The target, a DUF2470 domain-containing protein from Picosynechococcus: MSEIITSAVSDRICNHMNKDHGDAVLLYAKHFGQCHRAEAAKMLSLDETGMALEVTDTTGTEAVRIPFPKTLANAKEAHTVLVEMMQAAQGNPT

The starting design, a 90-residue minibinder: MSEEDKRDRELFKMFEEVPDEEELRALWEIMFDVMLKKMILRYKAKRTKSKRKKRKYRRRIRELQKELEKVFKEYYKLYLKKKKEKKKKQ

The predicted pose of the binder on its target:
Amino acid sequence: MSEIITSAVSDRICNHMNKDHGDAVLLYAKHFGQCHRAEAAKMLSLDETGMALEVTDTTGTEAVRIPFPKTLANAKEAHTVLVEMMQAAQGNPT
Amino acid sequence: MSEEDKRDRELFKMFEEVPDEEELRALWEIMFDVMLKKMILRYKAKRTKSKRKKRKYRRRIRELQKELEKVFKEYYKLYLKKKKEKKKKQ
């Protein structure tokens, strides 16, 4: 059976994204979270339905929830959905 | 749609399935990292008003595209090797 998204899996993915892809995390916040004035963001966790981000701007820091476009079936789909969301943010698909 | 956009969509098809095999998965994750970095730079290039920054971003995008194609060739070569090994075990 496919691997579920445990807290350990969530931490591993978040650490990877925060360490190597901070610009992508910020874009998710600005584009999908409507955090237009955000200056920084960190991925706090993710599960089958979405991700929680910590978003920072000049006024402070707050938590923001960003849903995935569909419920993930397993942990393998987490990286795939992140790429899909980034592709969607590049510009409007027709 | 730019030629680069068309190539990205073709390569993106490879990300729709995460391989179970450990060596293939490792290369797949490298492709994930490079693709995501490239996509972020493309996003920035479309939105900057600075011609200097736009030119800098596009140069880095080309460098990342070459790396992505190199890793993809390694991935596909290994994929074919693993497929051939499965046939021999039958």
């Amino acid at each position: 059976m496919s691997e579920i998204i445990t807290s350990a899996v969530s931490d591993r993915i978040c650490n990877h994204m925060n360490k190597d892809h901070g610009d992508a995390v910020l874009l998710y916040a600005k584009h999908f979270g409507q955090c237009h004035r955000a200056e920084a963001a960190k991925m706090l966790s993710l599960d089958e339905t979405g991700m929680a981000l910590e978003v920072t701007d000049t006024t402070g820091t707050e938590a923001v929830r960003i849903p995935f476009p569909k419920t993930l079936a397993n942990a393998k789909e987490a990286h795939t959905v992140l790429v899909e969301m980034m592709q969607a943010a590049q510009g409007n698909p027709t | 749609m730019s030629e680069e956009d068309k190539r990205d969509r073709e390569l993106f098809k490879m990300f729709e399935e995460v391989p179970d095999e450990e060596e293939l998965r490792a290369l797949w994750e490298i492709m994930f990292d490079v693709m995501l970095k490239k996509m972020i730079l493309r996003y920035k290039a479309k939105r900057t008003k600075s011609k200097r920054k736009k030119r800098k971003y596009r140069r880095r995008i080309r460098e990342l595209q070459k790396e992505l194609e190199k890793v993809f060739k390694e991935y596909y070569k290994l994929y074919l090797k693993k497929k051939k090994e499965k046939k021999k075990k039958q």

The site was largely helical and brought together two stretches of the target, H16 to Y28 and K76 to Q90. Nonpolar M17, A24, L27, V83 and M86 lay among histidines and other polar residues. Binder helix 2 spanned both stretches, while helix 1 and the following loop met the second. All structures and effects described here came from computational prediction, and real binding may differ.

## Candidate 1: R25K

Relative to the starting design, R25K did essentially nothing to predicted binding. In helix 2, the arginine had only grazed target K76, and the lysine sat near the similarly charged target R12. The starting design remained the running best.

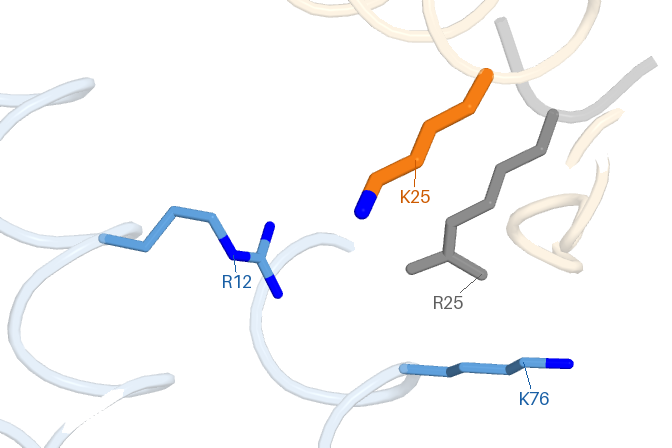
R25K with target R12 and K76, showing the old side chain in gray, the new in orange and target residues in blue. These views use one predicted model apiece and draw its polar contacts as dashes; only those that persist from model to model count as bonds in the text.

## Candidate 2: F15R

Swapped into the running best, F15R left modelled binding about the same. This helix 1 residue had made a backbone hydrogen bond to target T80, whereas arginine found no lasting partner. The phenyl ring apparently contributed little, and the substitution was not kept.

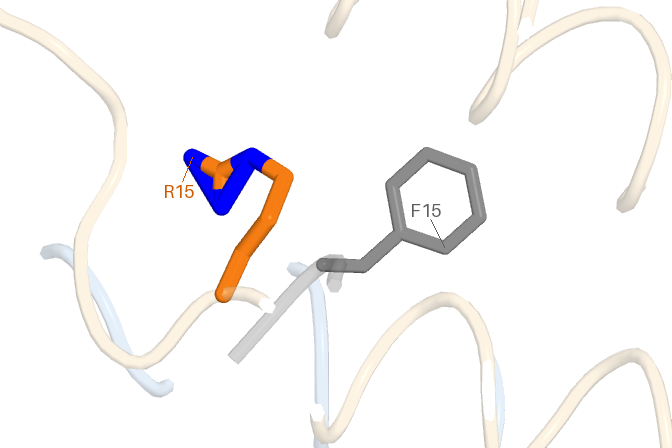
F15R, with the old binder laid onto the new pose and no target residue near enough to draw.

## Candidate 3: D33H and Y43V

With D33H and Y43V in helix 2, predicted binding fell sharply. Binder D33 had hydrogen-bonded to target H16 and H21, while Y43 had rested against target L27 and made a backbone hydrogen bond to Q90. The variant could not be placed reliably, and neither substitution could be blamed separately.

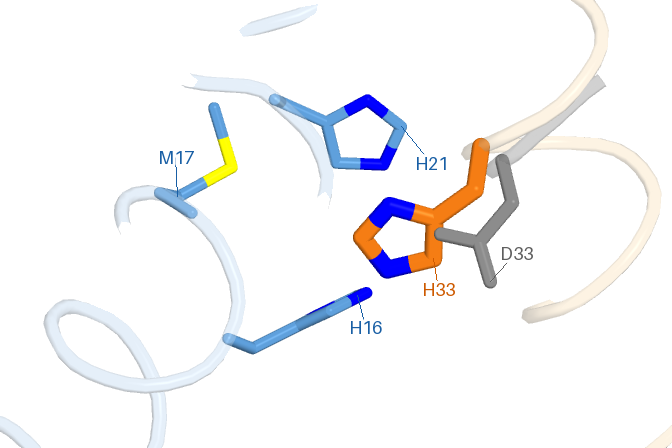
D33H laid onto the earlier design's pose, with target H16, M17 and H21.

## Candidate 4: L36Y

For L36Y, the prediction was greatly weakened binding. The helix 2 leucine had nestled among target M17, H21, A24 and M86. Tyrosine kept these, reached V83 and hydrogen-bonded to target Y28, but binder F32 lost target M17 and binder K37 lost H21. The larger ring probably disturbed its neighbours' fit.

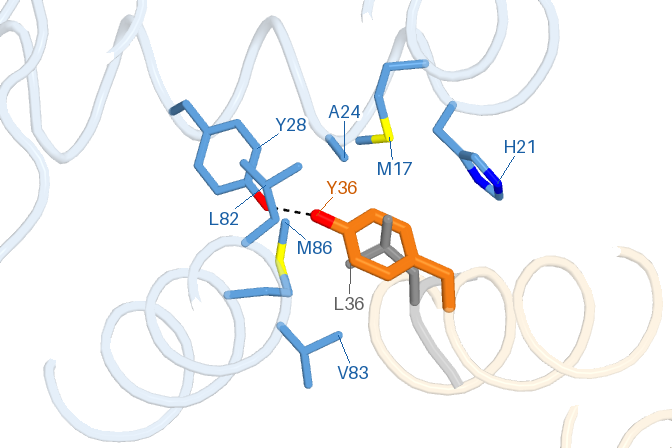
L36Y among target M17, H21, A24, Y28, V83 and M86.

## Candidate 5: F32N

The modelled interaction suffered badly with F32N. From helix 2, phenylalanine had bridged both target stretches, touching H16, M17, H79 and V83. No dependable placement emerged with asparagine, which was probably too small and polar to fill that role.

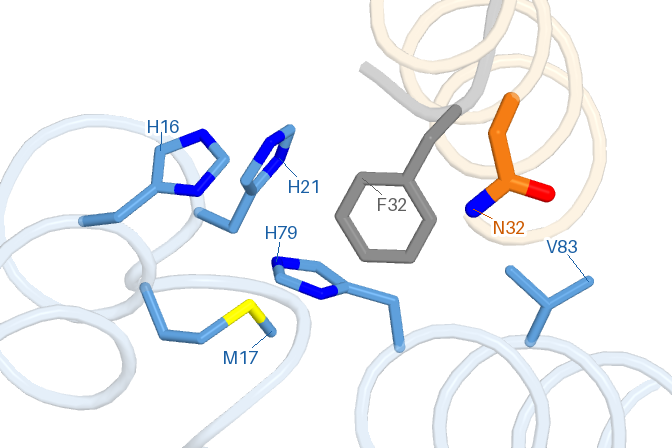
F32N laid onto the earlier design's pose, with target H16, M17, H79 and V83.

## Candidate 6: D33T and Y43L

Together, D33T and Y43L were highly unfavorable for predicted binding. They removed the carboxylate facing target H16 and H21 and the ring lying against target L27. The binder's position became too uncertain to read new contacts, and this pair alone could not show which loss mattered more.

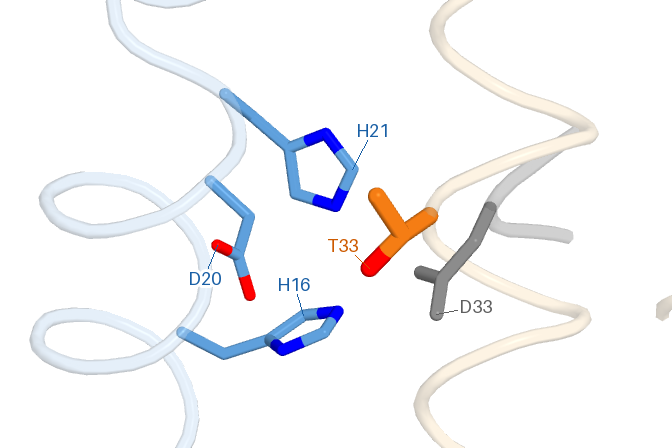
D33T with target H16, D20 and H21.

## Candidate 7: L36F

What L36F did to computed binding was reduce it. Phenylalanine retained leucine's partners and added target Y28, L82 and V83. However, binder K37 lost target H21, and the loop lost contacts with target K76, including the salt bridge from binder D20. As with tyrosine, extra bulk seemed to cost fit elsewhere.

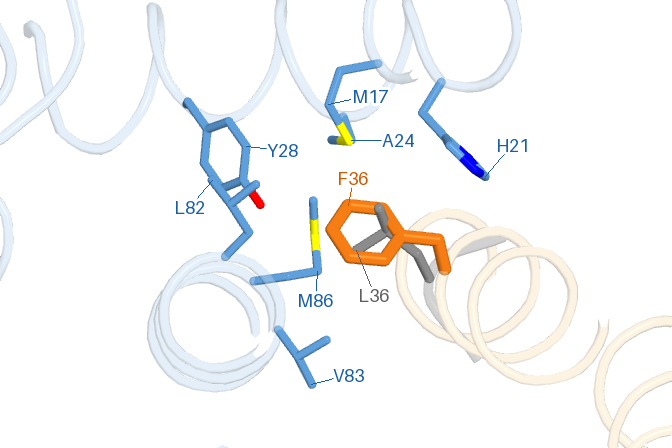
L36F among target M17, H21, A24, Y28, L82, V83 and M86.

## Candidate 8: R25Q and R47M

Introduced together, R25Q and R47M did not appreciably alter predicted binding. These helix 2 arginines had only brushed target K76 and A89, respectively. Glutamine held no consistent contact, while methionine and binder Y43 both reached target P93. Such peripheral packing apparently added little, and neither substitution was retained.

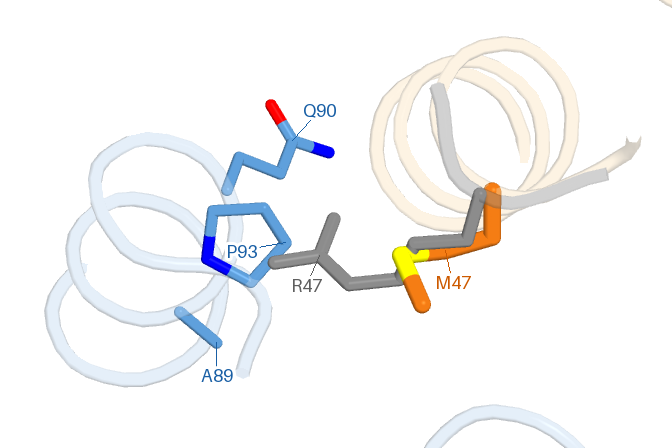
R47M with target A89, Q90 and P93.

## Candidate 9: F32M and Y43M

With F32M and Y43M on the binder, expected binding dropped steeply. Flexible chains replaced the rings that had met target H16, M17, H79 and V83 at one position and L27 at the other, and no trustworthy arrangement resulted. Hydrophobicity alone seemed insufficient at one or both positions.

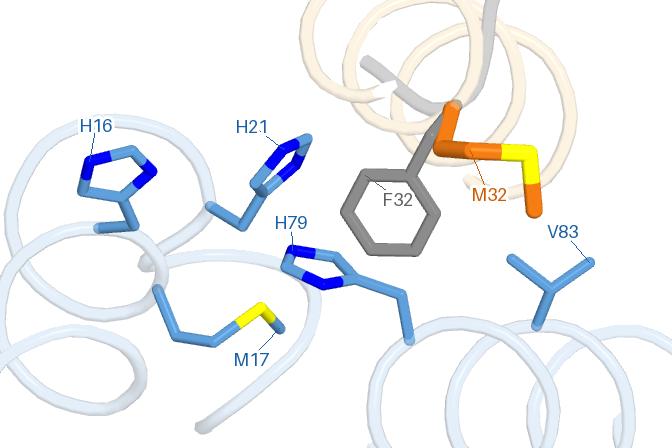
F32M with target H16, M17, H79 and V83.

## Candidate 10: D33T

For D33T alone, the prediction was weaker binding. Threonine kept the hydrogen bond to target H16 and still touched H21, but no longer hydrogen-bonded to it. Aspartate's ability to engage both histidines probably mattered. The loss was milder than in candidate 6, suggesting that Y43L had added to the damage there.

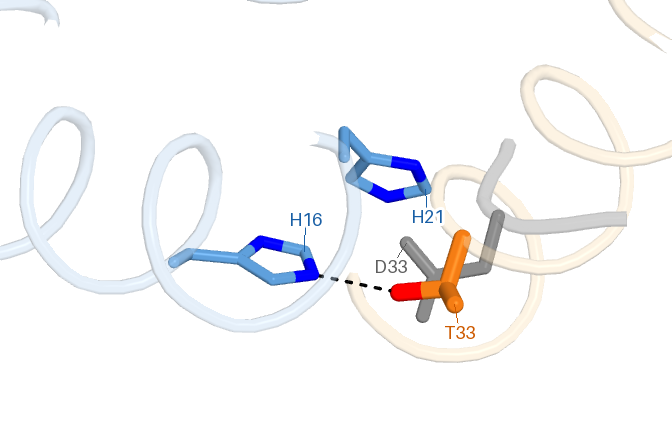
D33T with target H16 and H21.

## Candidate 11: F32L

The computed interaction suffered with F32L. Leucine still touched target H79 and V83 but no longer reached H16 or M17, and binder W28 lost its packing against H79. A smaller nonpolar side chain apparently served only one side of the site.

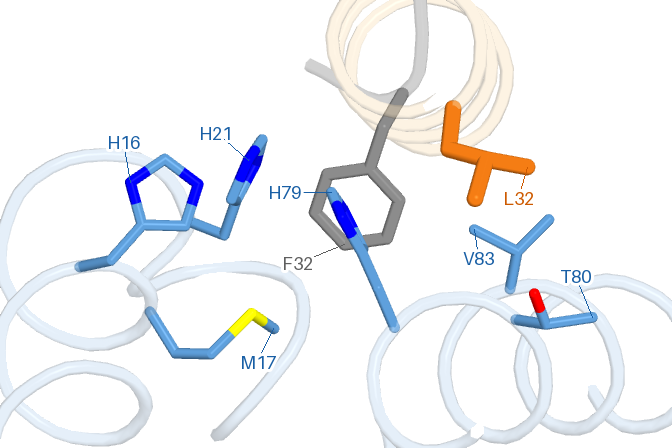
F32L with target H16, M17, H79 and V83.

## Candidate 12: F32H

F32H was strongly unfavorable for modelled binding. Although histidine preserved an aromatic ring, the binder could not be positioned with confidence. Its smaller, more polar ring was presumably a poor match for target M17 and V83, which phenylalanine had contacted.

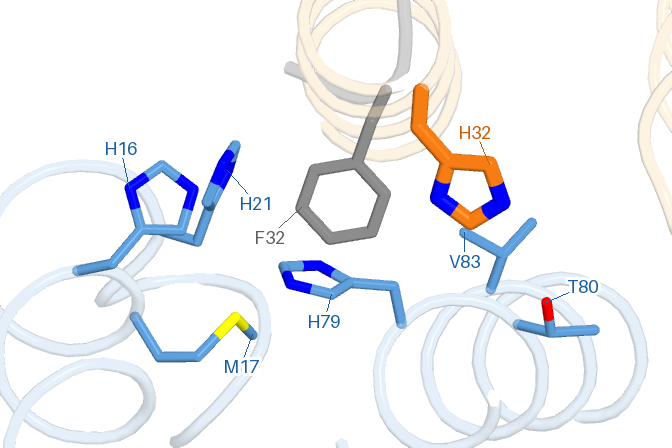
F32H with target H16, M17, H79 and V83.

## Candidate 13: D33L

Relative to the running best, still the starting design, D33L greatly reduced predicted binding. Leucine's side chain could not reproduce aspartate's hydrogen bonds to target H16 and H21, and the binding geometry was left uncertain. This supported a need for polar recognition at position 33.

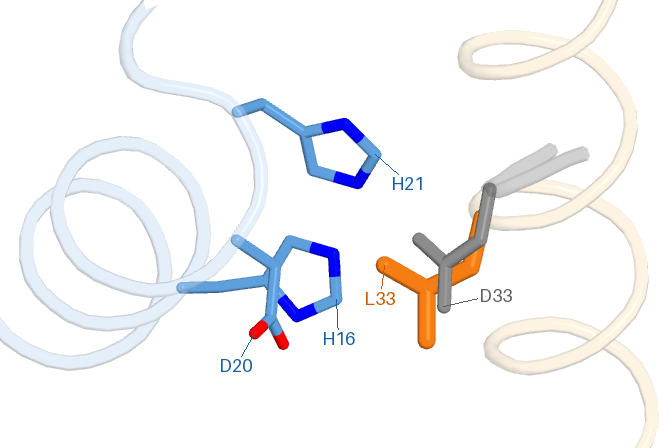
D33L with target H16, D20 and H21.

## Candidate 14: R9F

Swapped into the running best, R9F greatly boosted predicted binding. In helix 1, arginine had scarcely reached target Q87, whereas phenylalanine lay across T80, V83, E84 and Q87. Binder F12 gave up target V83 and Q87 and gained H79. The new ring probably covered the valine and the nonpolar portions of its polar neighbours, seating helix 1 more firmly. This candidate became the running best.

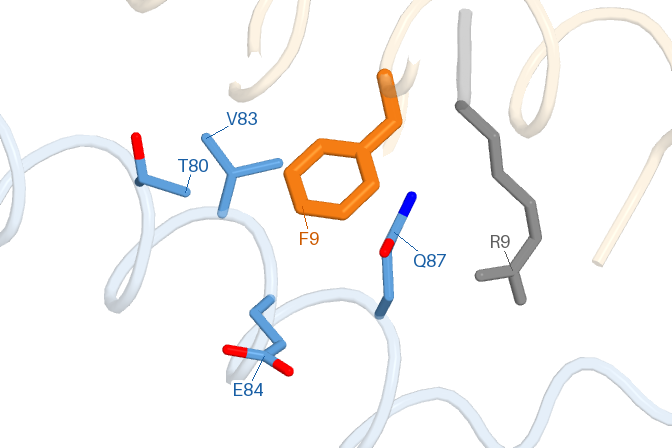
R9F with target T80, V83, E84 and Q87, the old binder laid onto the new pose.

## Candidate 15: F12D and K46R

With F12D and K46R added to the R9F design, modelled binding went far down. In helix 1, F12 had leaned on target H79 and T80. Aspartate made no stable contact, and binder F9 lost T80 and V83. In helix 2, arginine hydrogen-bonded to the backbone of target Q90, which lysine had only skimmed. Lost helix 1 packing was a plausible cause, although the substitutions were not tested separately.

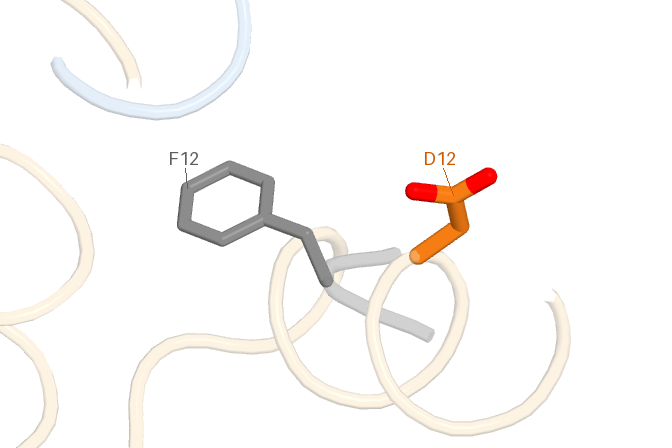
F12D, with the old binder laid onto the new pose and no target residue near enough to draw.

## Candidate 16: D33E and I40L

For D33E with I40L, the prediction was much weaker binding. Glutamate kept the hydrogen bond to target H21, lost that to H16 and lay near the negatively charged target D20. Further along helix 2, leucine retained target D23, A24 and M86 but lost L27. Both substitutions were conservative, so altered length or branching probably mattered, though their shares remained unknown.

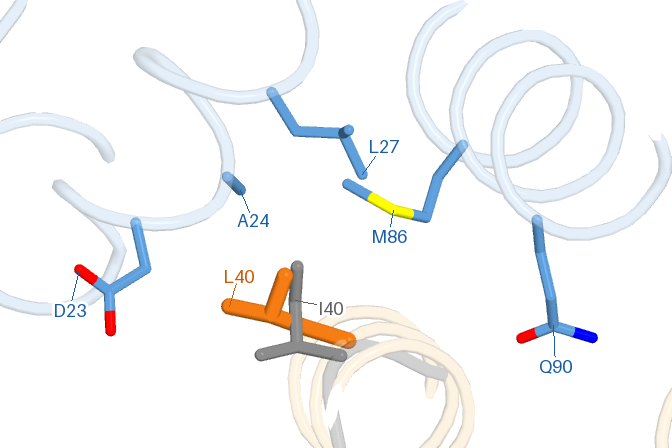
I40L with target D23, A24, L27 and M86.

## Candidate 17: V18A and M39L

The predicted interaction benefited from V18A with M39L. In the loop, alanine preserved valine's backbone hydrogen bond to target K76. In helix 2, leucine kept methionine's contacts with target M86, Q87 and Q90 but dropped V83. Meanwhile, binder F15 gained a backbone hydrogen bond to target K76, and binder E16 met target E77. Helix 1 may have settled better, despite binder K13 approaching the similarly charged target K70, but neither substitution could be credited alone. Both were carried forward.

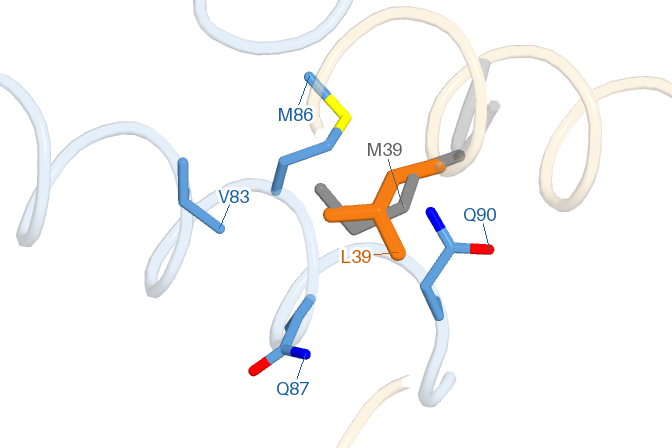
M39L with target V83, M86, Q87 and Q90.

## What the predictions favored

The best design overall combined R9F, V18A and M39L. It had a confidently modelled interface and was predicted to bind far better than the start.

Its sequence: MSEEDKRDFELFKMFEEAPDEEELRALWEIMFDVMLKKLILRYKAKRTKSKRKKRKYRRRIRELQKELEKVFKEYYKLYLKKKKEKKKKQ

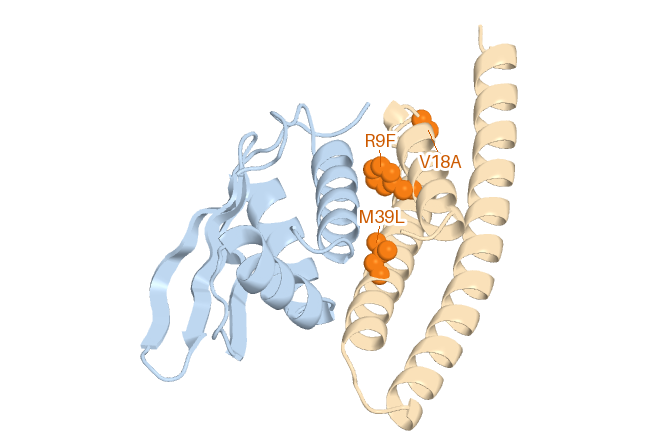
The final complex, with the target in pale blue, the binder in pale orange and the R9F, V18A and M39L side chains as orange spheres.

On binder helix 2, the predictions favored a close fit: phenylalanine at 32 to bridge the two target stretches, a short carboxylate at 33 for target H16 and H21, and leucine at 36 against target M17, A24 and M86. Paired substitutions gave more tentative support to binder L39, I40 and Y43, and to a small A18 in the loop.

On helix 1, they favored phenylalanine at 9 over the target surface from T80 to Q87, probably supported by binder F12. The substitutions tried at 15, 25 and 47 made little difference. The choices to avoid were smaller or polar residues at 32, replacements for aspartate at 33, and aromatic bulk at 36, where added local contacts came with weaker predicted binding.